# Side-chain changes at the interface of a nanobody and a DUF6968 protein

A tyrosine projects from a helix of the target, a DUF6968 domain-containing protein from Acetobacteraceae, and in the starting design the nanobody's CDR1 and CDR3 loops both rested against it. CDR2 lay along a neighbouring surface of mixed acidic and hydrophobic character, while framework residues met a helix near the target's C terminus.

Target sequence: MDERADDVFATRTLEVDGVPCFHLRVFKPMPEDDGAYWRCRYVIEGPLTRHSGSQCGIDGMQALLHAIYILGVEAELSEENLTGRLSWDGQSKHFGFPPGDADPGRAEVIRLAQQSQSK

Starting nanobody: QVQLVESGGGLVQAGGSLRLSCAASGSIFRIMIMGWYRQAPGKERELVAAITSGGRAIYADSVKGRFTISRDNAKNTVYLQMNSLKPEDTAVYYCNFLILVLEGGLLELASYWGKGTPVTVSS

A model of the two together, with the target as the first chain:
């Protein structure tokens, strides 16, 4: 949980009810196990969401790509989004992450999460 | 190649509990979502629970409060703790891993499936 500002590699900020308070951050990918693989950490902080995690890859590029992918998934599954409050630059069709509804299994998980919110 | 092995099914009386496990061999890096589906005789397969690599769990309404999905990322293993079982939970349970792959230079989320583990809940 100690993500210092000088360790942050890239950010995105989304709006919750028009207020820019949903922050997604990725950190510089770092080698692990003597370079056998790489890890890219990420954090999501919003009014209803506090998530952190990491993704691995065979190199720093792959680890970063995996982290960016999962950030899109986590934004779509966030309570802020499931309750219709999340936007990016004033629109809610997408949040600028690679591909959301092109993956049928991912779409089924998101649909299930949406159904559960109506209760 | 990725292979999924389920275990933990069986026969149990209503009100009882079972714990299903599913482990993946192969790639450890690219598993984005793990889940459990079930299919009862004469019914369509349904998603029961899913968990993201970051630990966010999602449940079907029919099992919420009774089933708990969890994962052990170091072991590439997903678990389904099923409590307060009902005859309506009788089905073949399948684990499903959604794994990020490159296909012709494009990122895709590919589905991998276990062979299924039968669960029978008697009244």
């Amino acid at each position: 949980m100690d993500e210092r500002a000088d360790d942050v590699f890239a950010t995105r900020t989304l709006e919750v009810d028009g207020v820019p308070c949903f922050h997604l951050r990725v950190f510089k990918p770092m080698p692990e196990d003597d370079g056998a693989y790489w890890r890219c950490r990420y954090v999501i902080e919003g009014p209803l969401t506090r998530h952190s995690g990491s993704q691995c890859g065979i190199d720093g590029m792959q680890a970063l790509l995996h982290a960016i992918y999962i950030l899109g998934v986590e934004a779509e599954l966030s309570e802020e989004n499931l309750t219709g409050r999340l936007s990016w630059d004033g629109q809610s069709k997408h949040f600028g992450f690679p591909p959301g509804d092109a993956d049928p299994g991912r779409a089924e998980v998101i649909r299930l999460a949406q159904q559960s919110q109506s209760k | 190649q990725v292979q999924l092995v389920e275990s933990g099914g069986g026969l149990v009386q209503a009100g009882g509990s079972l714990r299903l496990s599913c482990a993946a061999s192969g790639s450890i890096f690219r598993i984005m979502i793990m889940g459990w589906y079930r299919q009862a005789p004469g019914k369509e397969r349904e998603l029961v629970a899913a968990i993201t690599s970051g630990g966010r769990a999602i449940y079907a309404d029919s099992v919420k409060g009774r089933f708990t999905i969890s994962r052990d990322n170091a072991k590439n293993t997903v678990y389904l703790q099923m409590n307060s079982l009902k005859p309506e939970d009788t089905a073949v349970y399948y684990c499903n891993f959604l794994i990020l792959v490159l296909e012709g230079g494009l990122l895709e989320l590919a589905s991998y499936w276990g062979k299924g583990t039968p669960v029978t809940v008697s009244s």

All structures and outcomes described here were computed, so each difference in binding is a prediction rather than a measurement. Each variant was made from the best design so far, called the current lead, and compared with it. Residues are numbered sequentially along each chain, not by an antibody scheme.

## A50V, Y59W and L107I

This variant was predicted to bind far more weakly than the starting design. Binder A50 had rested on target V109, the backbone of Y59 had hydrogen-bonded to target S116, and L107 had lain against target L65. The variant could not be placed reliably, and no single change could be blamed.

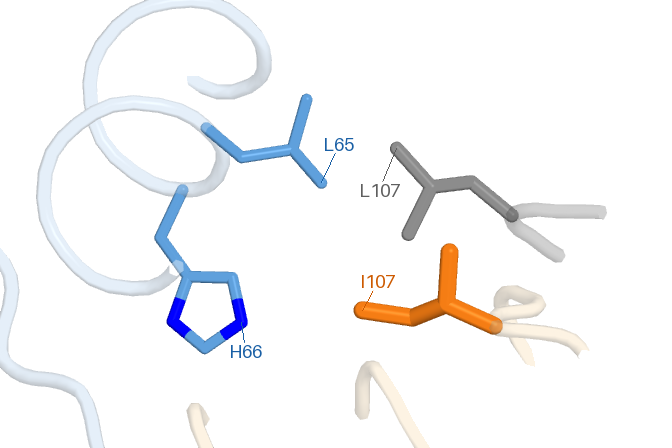
L107I beside target L65 and H66, with the old side chain gray, the new one orange and target residues blue. The close-ups each come from a single predicted structure, whose polar contacts are dashed; some don't hold up in repeat predictions, and the text doesn't count them.

## L109Y

Predicted affinity decreased sharply with L109Y alone. This CDR3 leucine had fitted against the helical tyrosine, target Y69, together with target D103 and R106. No dependable pose emerged, suggesting that the space suits a branched aliphatic side chain better than a rigid ring.

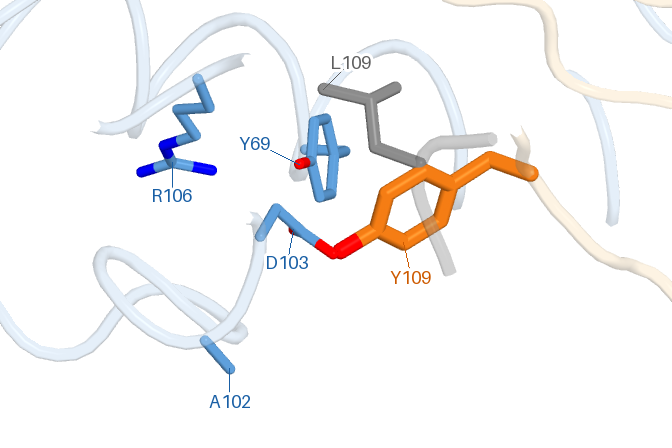
L109Y among target Y69, D103 and R106.

## M32Y, R56V and L98W

Together, these changes were predicted to impair binding severely. Binder M32 had contacted target H66, Y69 and I70, R56 had formed a salt bridge with target E74, and L98 had covered target G105. The larger rings may have crowded the interface, but the modelled complex was too uncertain to tell.

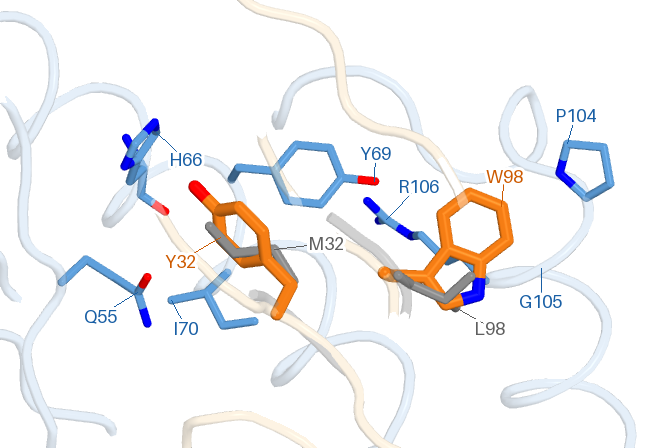
M32Y and L98W near target H66, Y69, I70 and G105.

## F29Y, R56K and Y59W

Predicted binding was weaker for this combination, which adopted a different pose. Binder F29 had nestled against target Y37, C56, G57 and I58, whereas the tyrosine hydrogen-bonded to target Q55. Binder K56 paired with target E79 instead of E74, and W59 only grazed target S116 and Q117. The new polar contacts apparently did not repay what was lost.

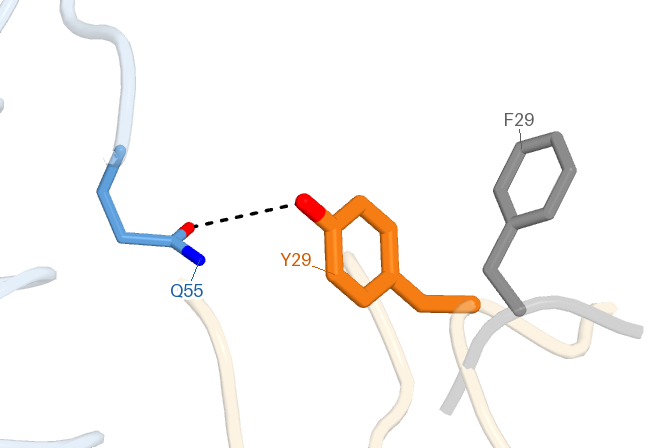
F29Y beside target Q55.

## F29E, R30H and R56G

Predicted affinity decreased with these changes. The nanobody sat differently, with neither E29 nor H30 steadily engaging the target, although R30 had leaned on target H66. Binder G56 merely brushed target E79. Placing a charge where a phenyl ring had packed was one plausible cost.

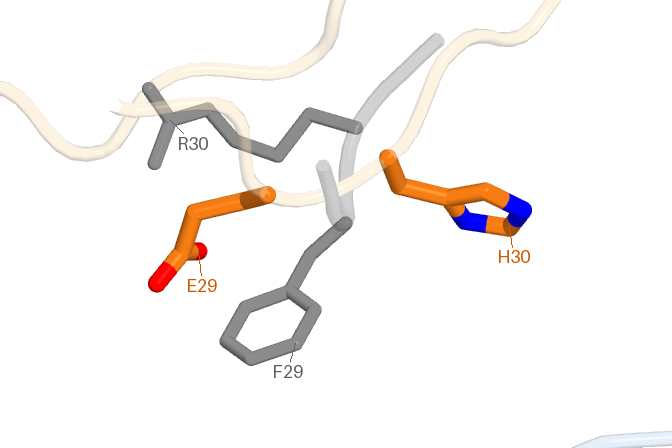
F29E and R30H, with no target residue near enough to draw.

## M32N

With M32N, the nanobody was predicted to bind much more weakly, and its position became uncertain. Methionine had stretched across target H66, Y69 and I70. Asparagine is shorter and more polar, so it probably could not replace that flexible, nonpolar packing.

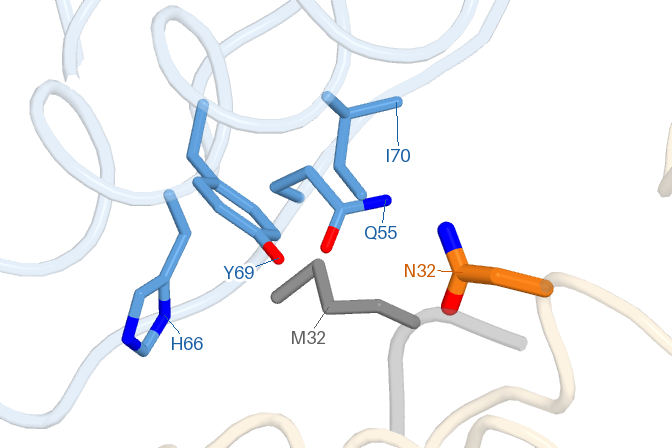
M32N facing target H66, Y69 and I70.

## E108R

The CDR3 change E108R was predicted to improve binding. The binder's glutamate had made no lasting contact, while the arginine formed a salt bridge with target D103. The gain may have come from that pairing, from removing a negative charge near an acidic loop, or from both. This variant became the current lead.

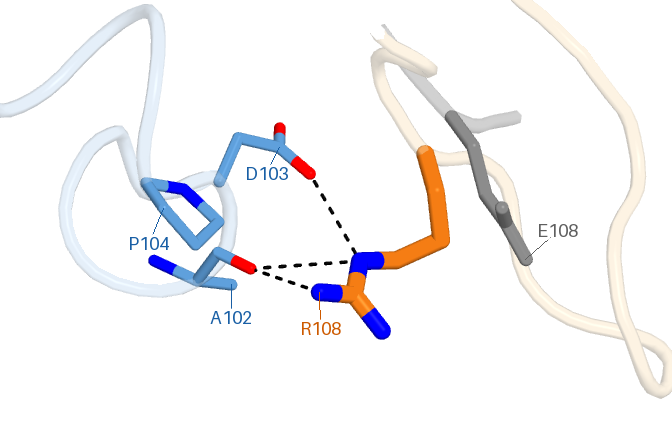
E108R beside target A102, D103 and P104.

## T52Y, G54T and R56Y

These CDR2 changes were predicted to impair binding greatly relative to the new lead. Binder T52 and R56 had both held target E74, by a hydrogen bond and a salt bridge respectively. In a different pose, Y52 bonded to the backbone of target L77 and E79, Y56 engaged target E79, and T54 had no steady partner. The added bulk may have pushed the loop off target E74.

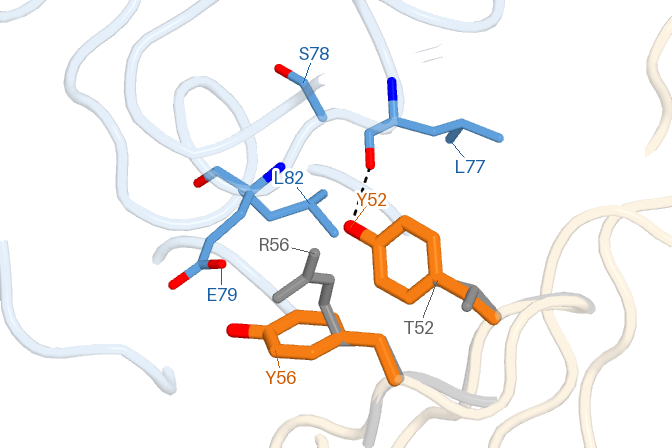
T52Y and R56Y near target L77, E79 and L82.

## F29L, I31F and G54S

Predicted binding was much weaker for this variant. Binder L29 kept only target C56 from the phenylalanine's patch, and F31, like the isoleucine before it, found no stable contact. Binder S54 reached target H51 and hydrogen-bonded to target E74, but M32 lost target H66 and Y69. The erosion of CDR1 packing probably outweighed the gains.

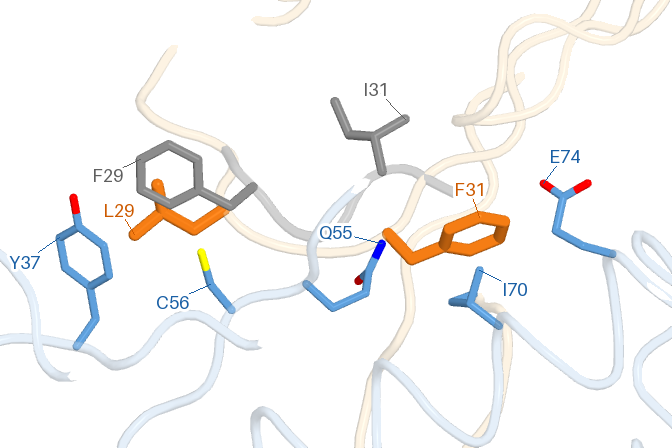
F29L and I31F with target Y37, C56 and I70.

## S53N

A large decrease in predicted affinity followed S53N. The serine had hydrogen-bonded to target Q55, whereas the asparagine made no persistent contact. The pose shifted, drawing binder F29 away from target Y37, C56 and G57. Although both side chains are polar, the bond seemingly depended on serine's short reach.

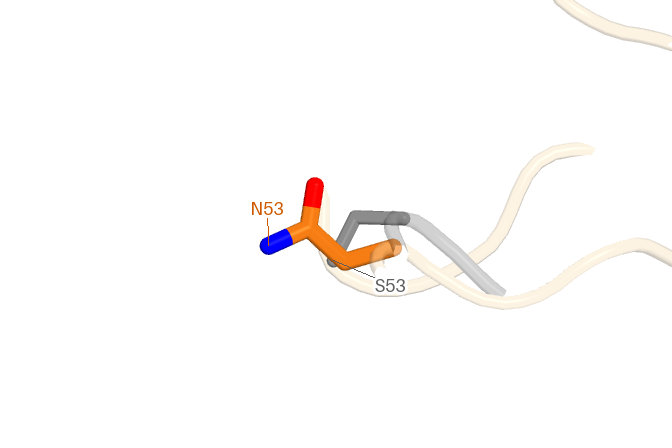
S53N, with no target residue within drawing distance.

## S53R, R108Y and L109Y

This set was predicted to bind far more weakly and yielded no trustworthy pose. It removed the serine bonded to target Q55, the arginine paired with target D103 and the leucine against target Y69. L109Y had already been damaging alone and may have been sufficient here.

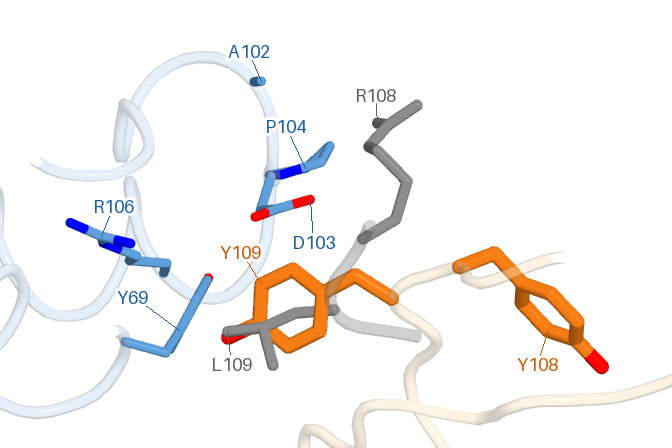
L109Y and R108Y near target Y69, D103 and R106.

## M32L, L100F and L107R

Predicted affinity decreased steeply with these changes. Binder M32 and L100 had shared target Y69, and L107 had touched target L65. Branching, bulk or charge could each have disturbed the fit along this helix, but without a credible pose the contacts offered no explanation.

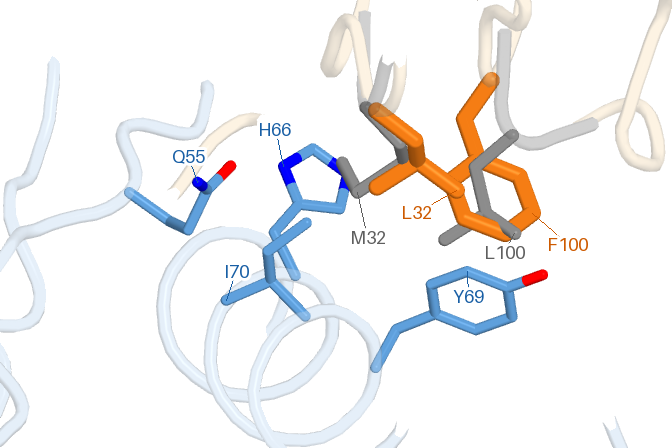
M32L and L100F around target H66, Y69 and I70.

## R56V, I58F and I99A

This variant was predicted to bind more weakly. Binder V56 met target E79 rather than E74, F58 traded target L77 for L82 while keeping L112 and A113, and binder position 99 still lacked a steady contact. The nanobody slid, and F29 moved from its patch to target I70. The larger ring at position 58 may have driven the slide, though it was not tested alone.

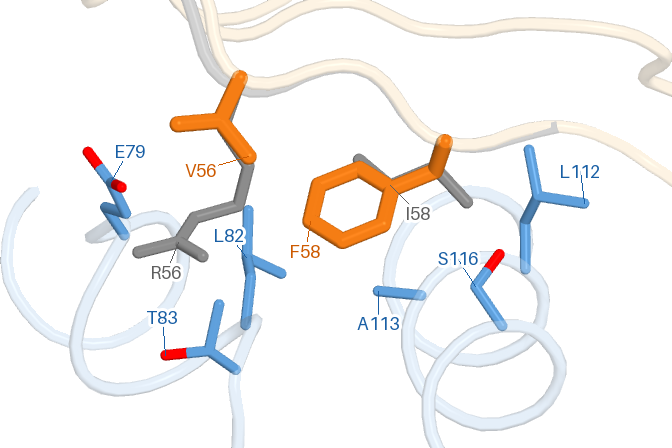
I58F and R56V with target E79, L82, L112 and A113.

## G54S, L107F and L109R

Binding was predicted to be far weaker with this combination, and the complex could not be modelled with confidence. Binder G54 had skimmed the surface around target H51, and L107 had rested on target L65. An arginine replacing L109 could in principle pair with target D103, but it would also bring length and positive charge close to target R106.

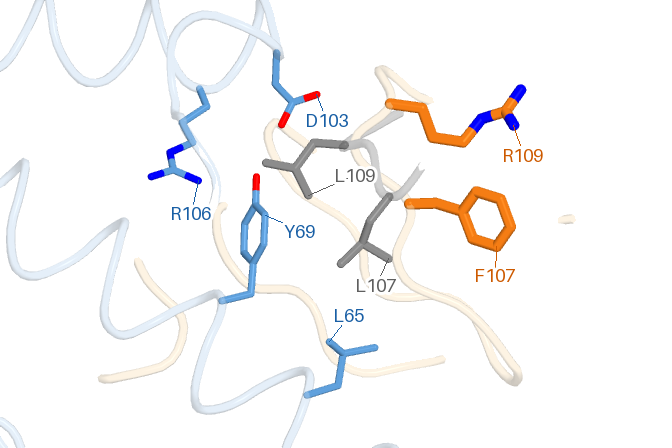
L109R and L107F near target L65, Y69, D103 and R106.

## R30N, S53Q and G54L

These changes were predicted to impair binding heavily. None of the new residues held a steady contact, so R30's packing against target H66 and S53's bond to target Q55 disappeared. As with S53N, the pose shifted and binder F29 lost target Y37 and G57, consistent with a CDR2 turn that has little spare room.

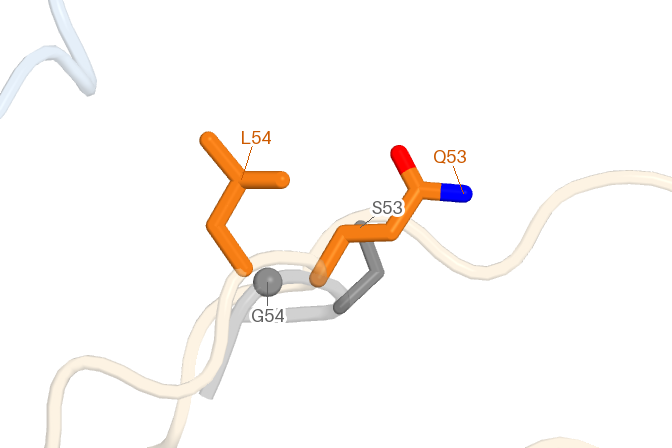
G54L and S53Q, with no target residue close enough to show.

## F29S, M32Y and L100I

Predicted affinity decreased greatly for this variant. Binder S29 lost the phenylalanine's contacts, Y32 moved along the helix to target V73, E74 and L77, and I100 met target I70 instead of Y69. Framework Y37 also lost its hydrogen bond to target E108. A new bond from Y32 to target E74 apparently could not offset the displacement.

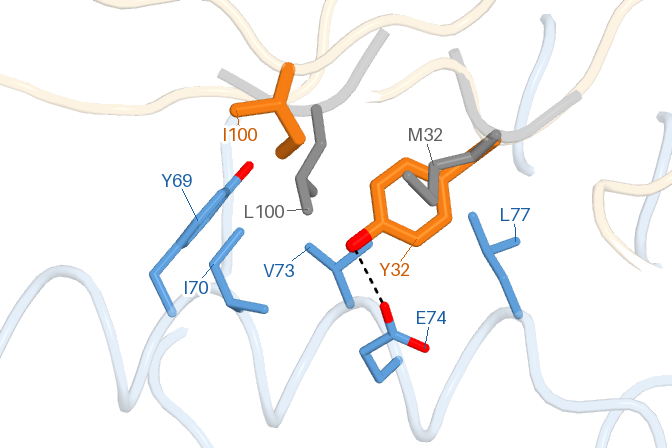
M32Y and L100I along target I70, V73, E74 and L77.

## L109F

The L109F variant was predicted to bind much more weakly, and no reliable pose was found. Phenylalanine keeps the hydrophobicity that leucine had offered target Y69, D103 and R106, and lacks tyrosine's hydroxyl. The similar outcomes of the two rings therefore pointed to size or shape as the likely problem.

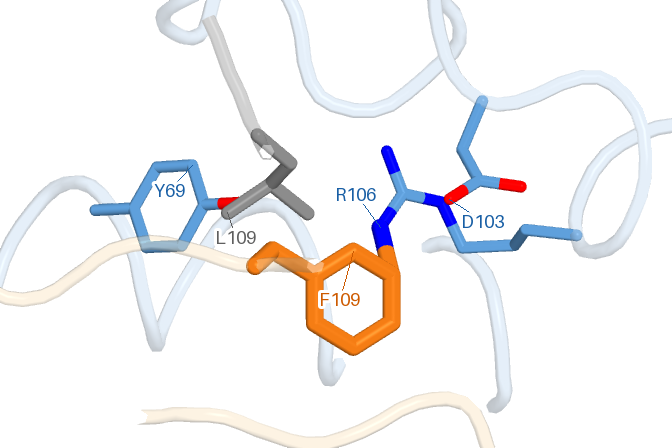
L109F among target Y69, D103 and R106.

## R56V, I58V and R108G

This variant was predicted to bind more tightly and became the current lead. Binder V56 gave up the salt bridge but packed against target H51, E74 and L77, while V58 retained only target A113. Binder G108 lost the pairing with target D103 and lightly touched target D101. Elsewhere, T52 gained target I70 and the G54 backbone bonded to target H51, although R30 left target H66.

Smaller side chains may have let CDR2 settle closer. No change can be credited alone, however, and R56V had also appeared in variants with weaker predicted binding.

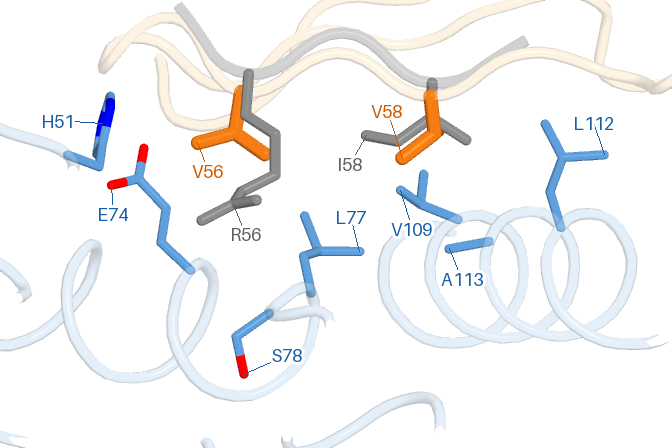
R56V and I58V with target H51, E74, L77 and A113.

## The design carrying R56V, I58V and E108G

The best design overall differed from the start by R56V, I58V and E108G, the last reached by way of arginine. Its predicted binding was far stronger than that of the starting nanobody, and its interface was modelled with confidence.

Final sequence: QVQLVESGGGLVQAGGSLRLSCAASGSIFRIMIMGWYRQAPGKERELVAAITSGGVAVYADSVKGRFTISRDNAKNTVYLQMNSLKPEDTAVYYCNFLILVLEGGLLGLASYWGKGTPVTVSS

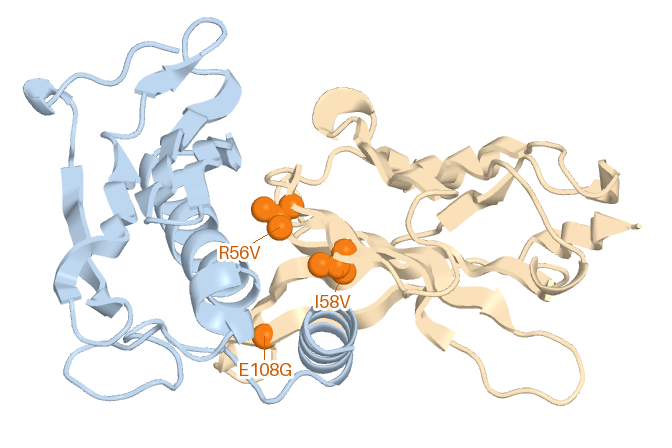
The final complex, with the target pale blue, the binder pale orange and the side chains that differ from the start as orange spheres.

The predictions favored flexible or aliphatic side chains around target Y69, supplied by binder M32, L100 and L109. Single changes supported methionine at 32, leucine at 109 and a serine at 53 to bond with target Q55. Phenylalanine at 29, against target Y37 and C56 to I58, also appeared preferable, although it was only changed in combination. The framework completed the interface, with binder Y37, L47 and A50 meeting the helix bearing target E108 and V109.

In CDR2, the predictions favored compact residues: threonine at 52 to bond with target E74, glycine at 54, and valines together at 56 and 58. At binder position 108, facing target D101 and D103, avoiding an acid seemed to matter more than keeping a salt bridge. The predictions disfavored aromatic rings at 109, a short polar residue at 32, longer side chains at 53, and combinations that added bulk to CDR2.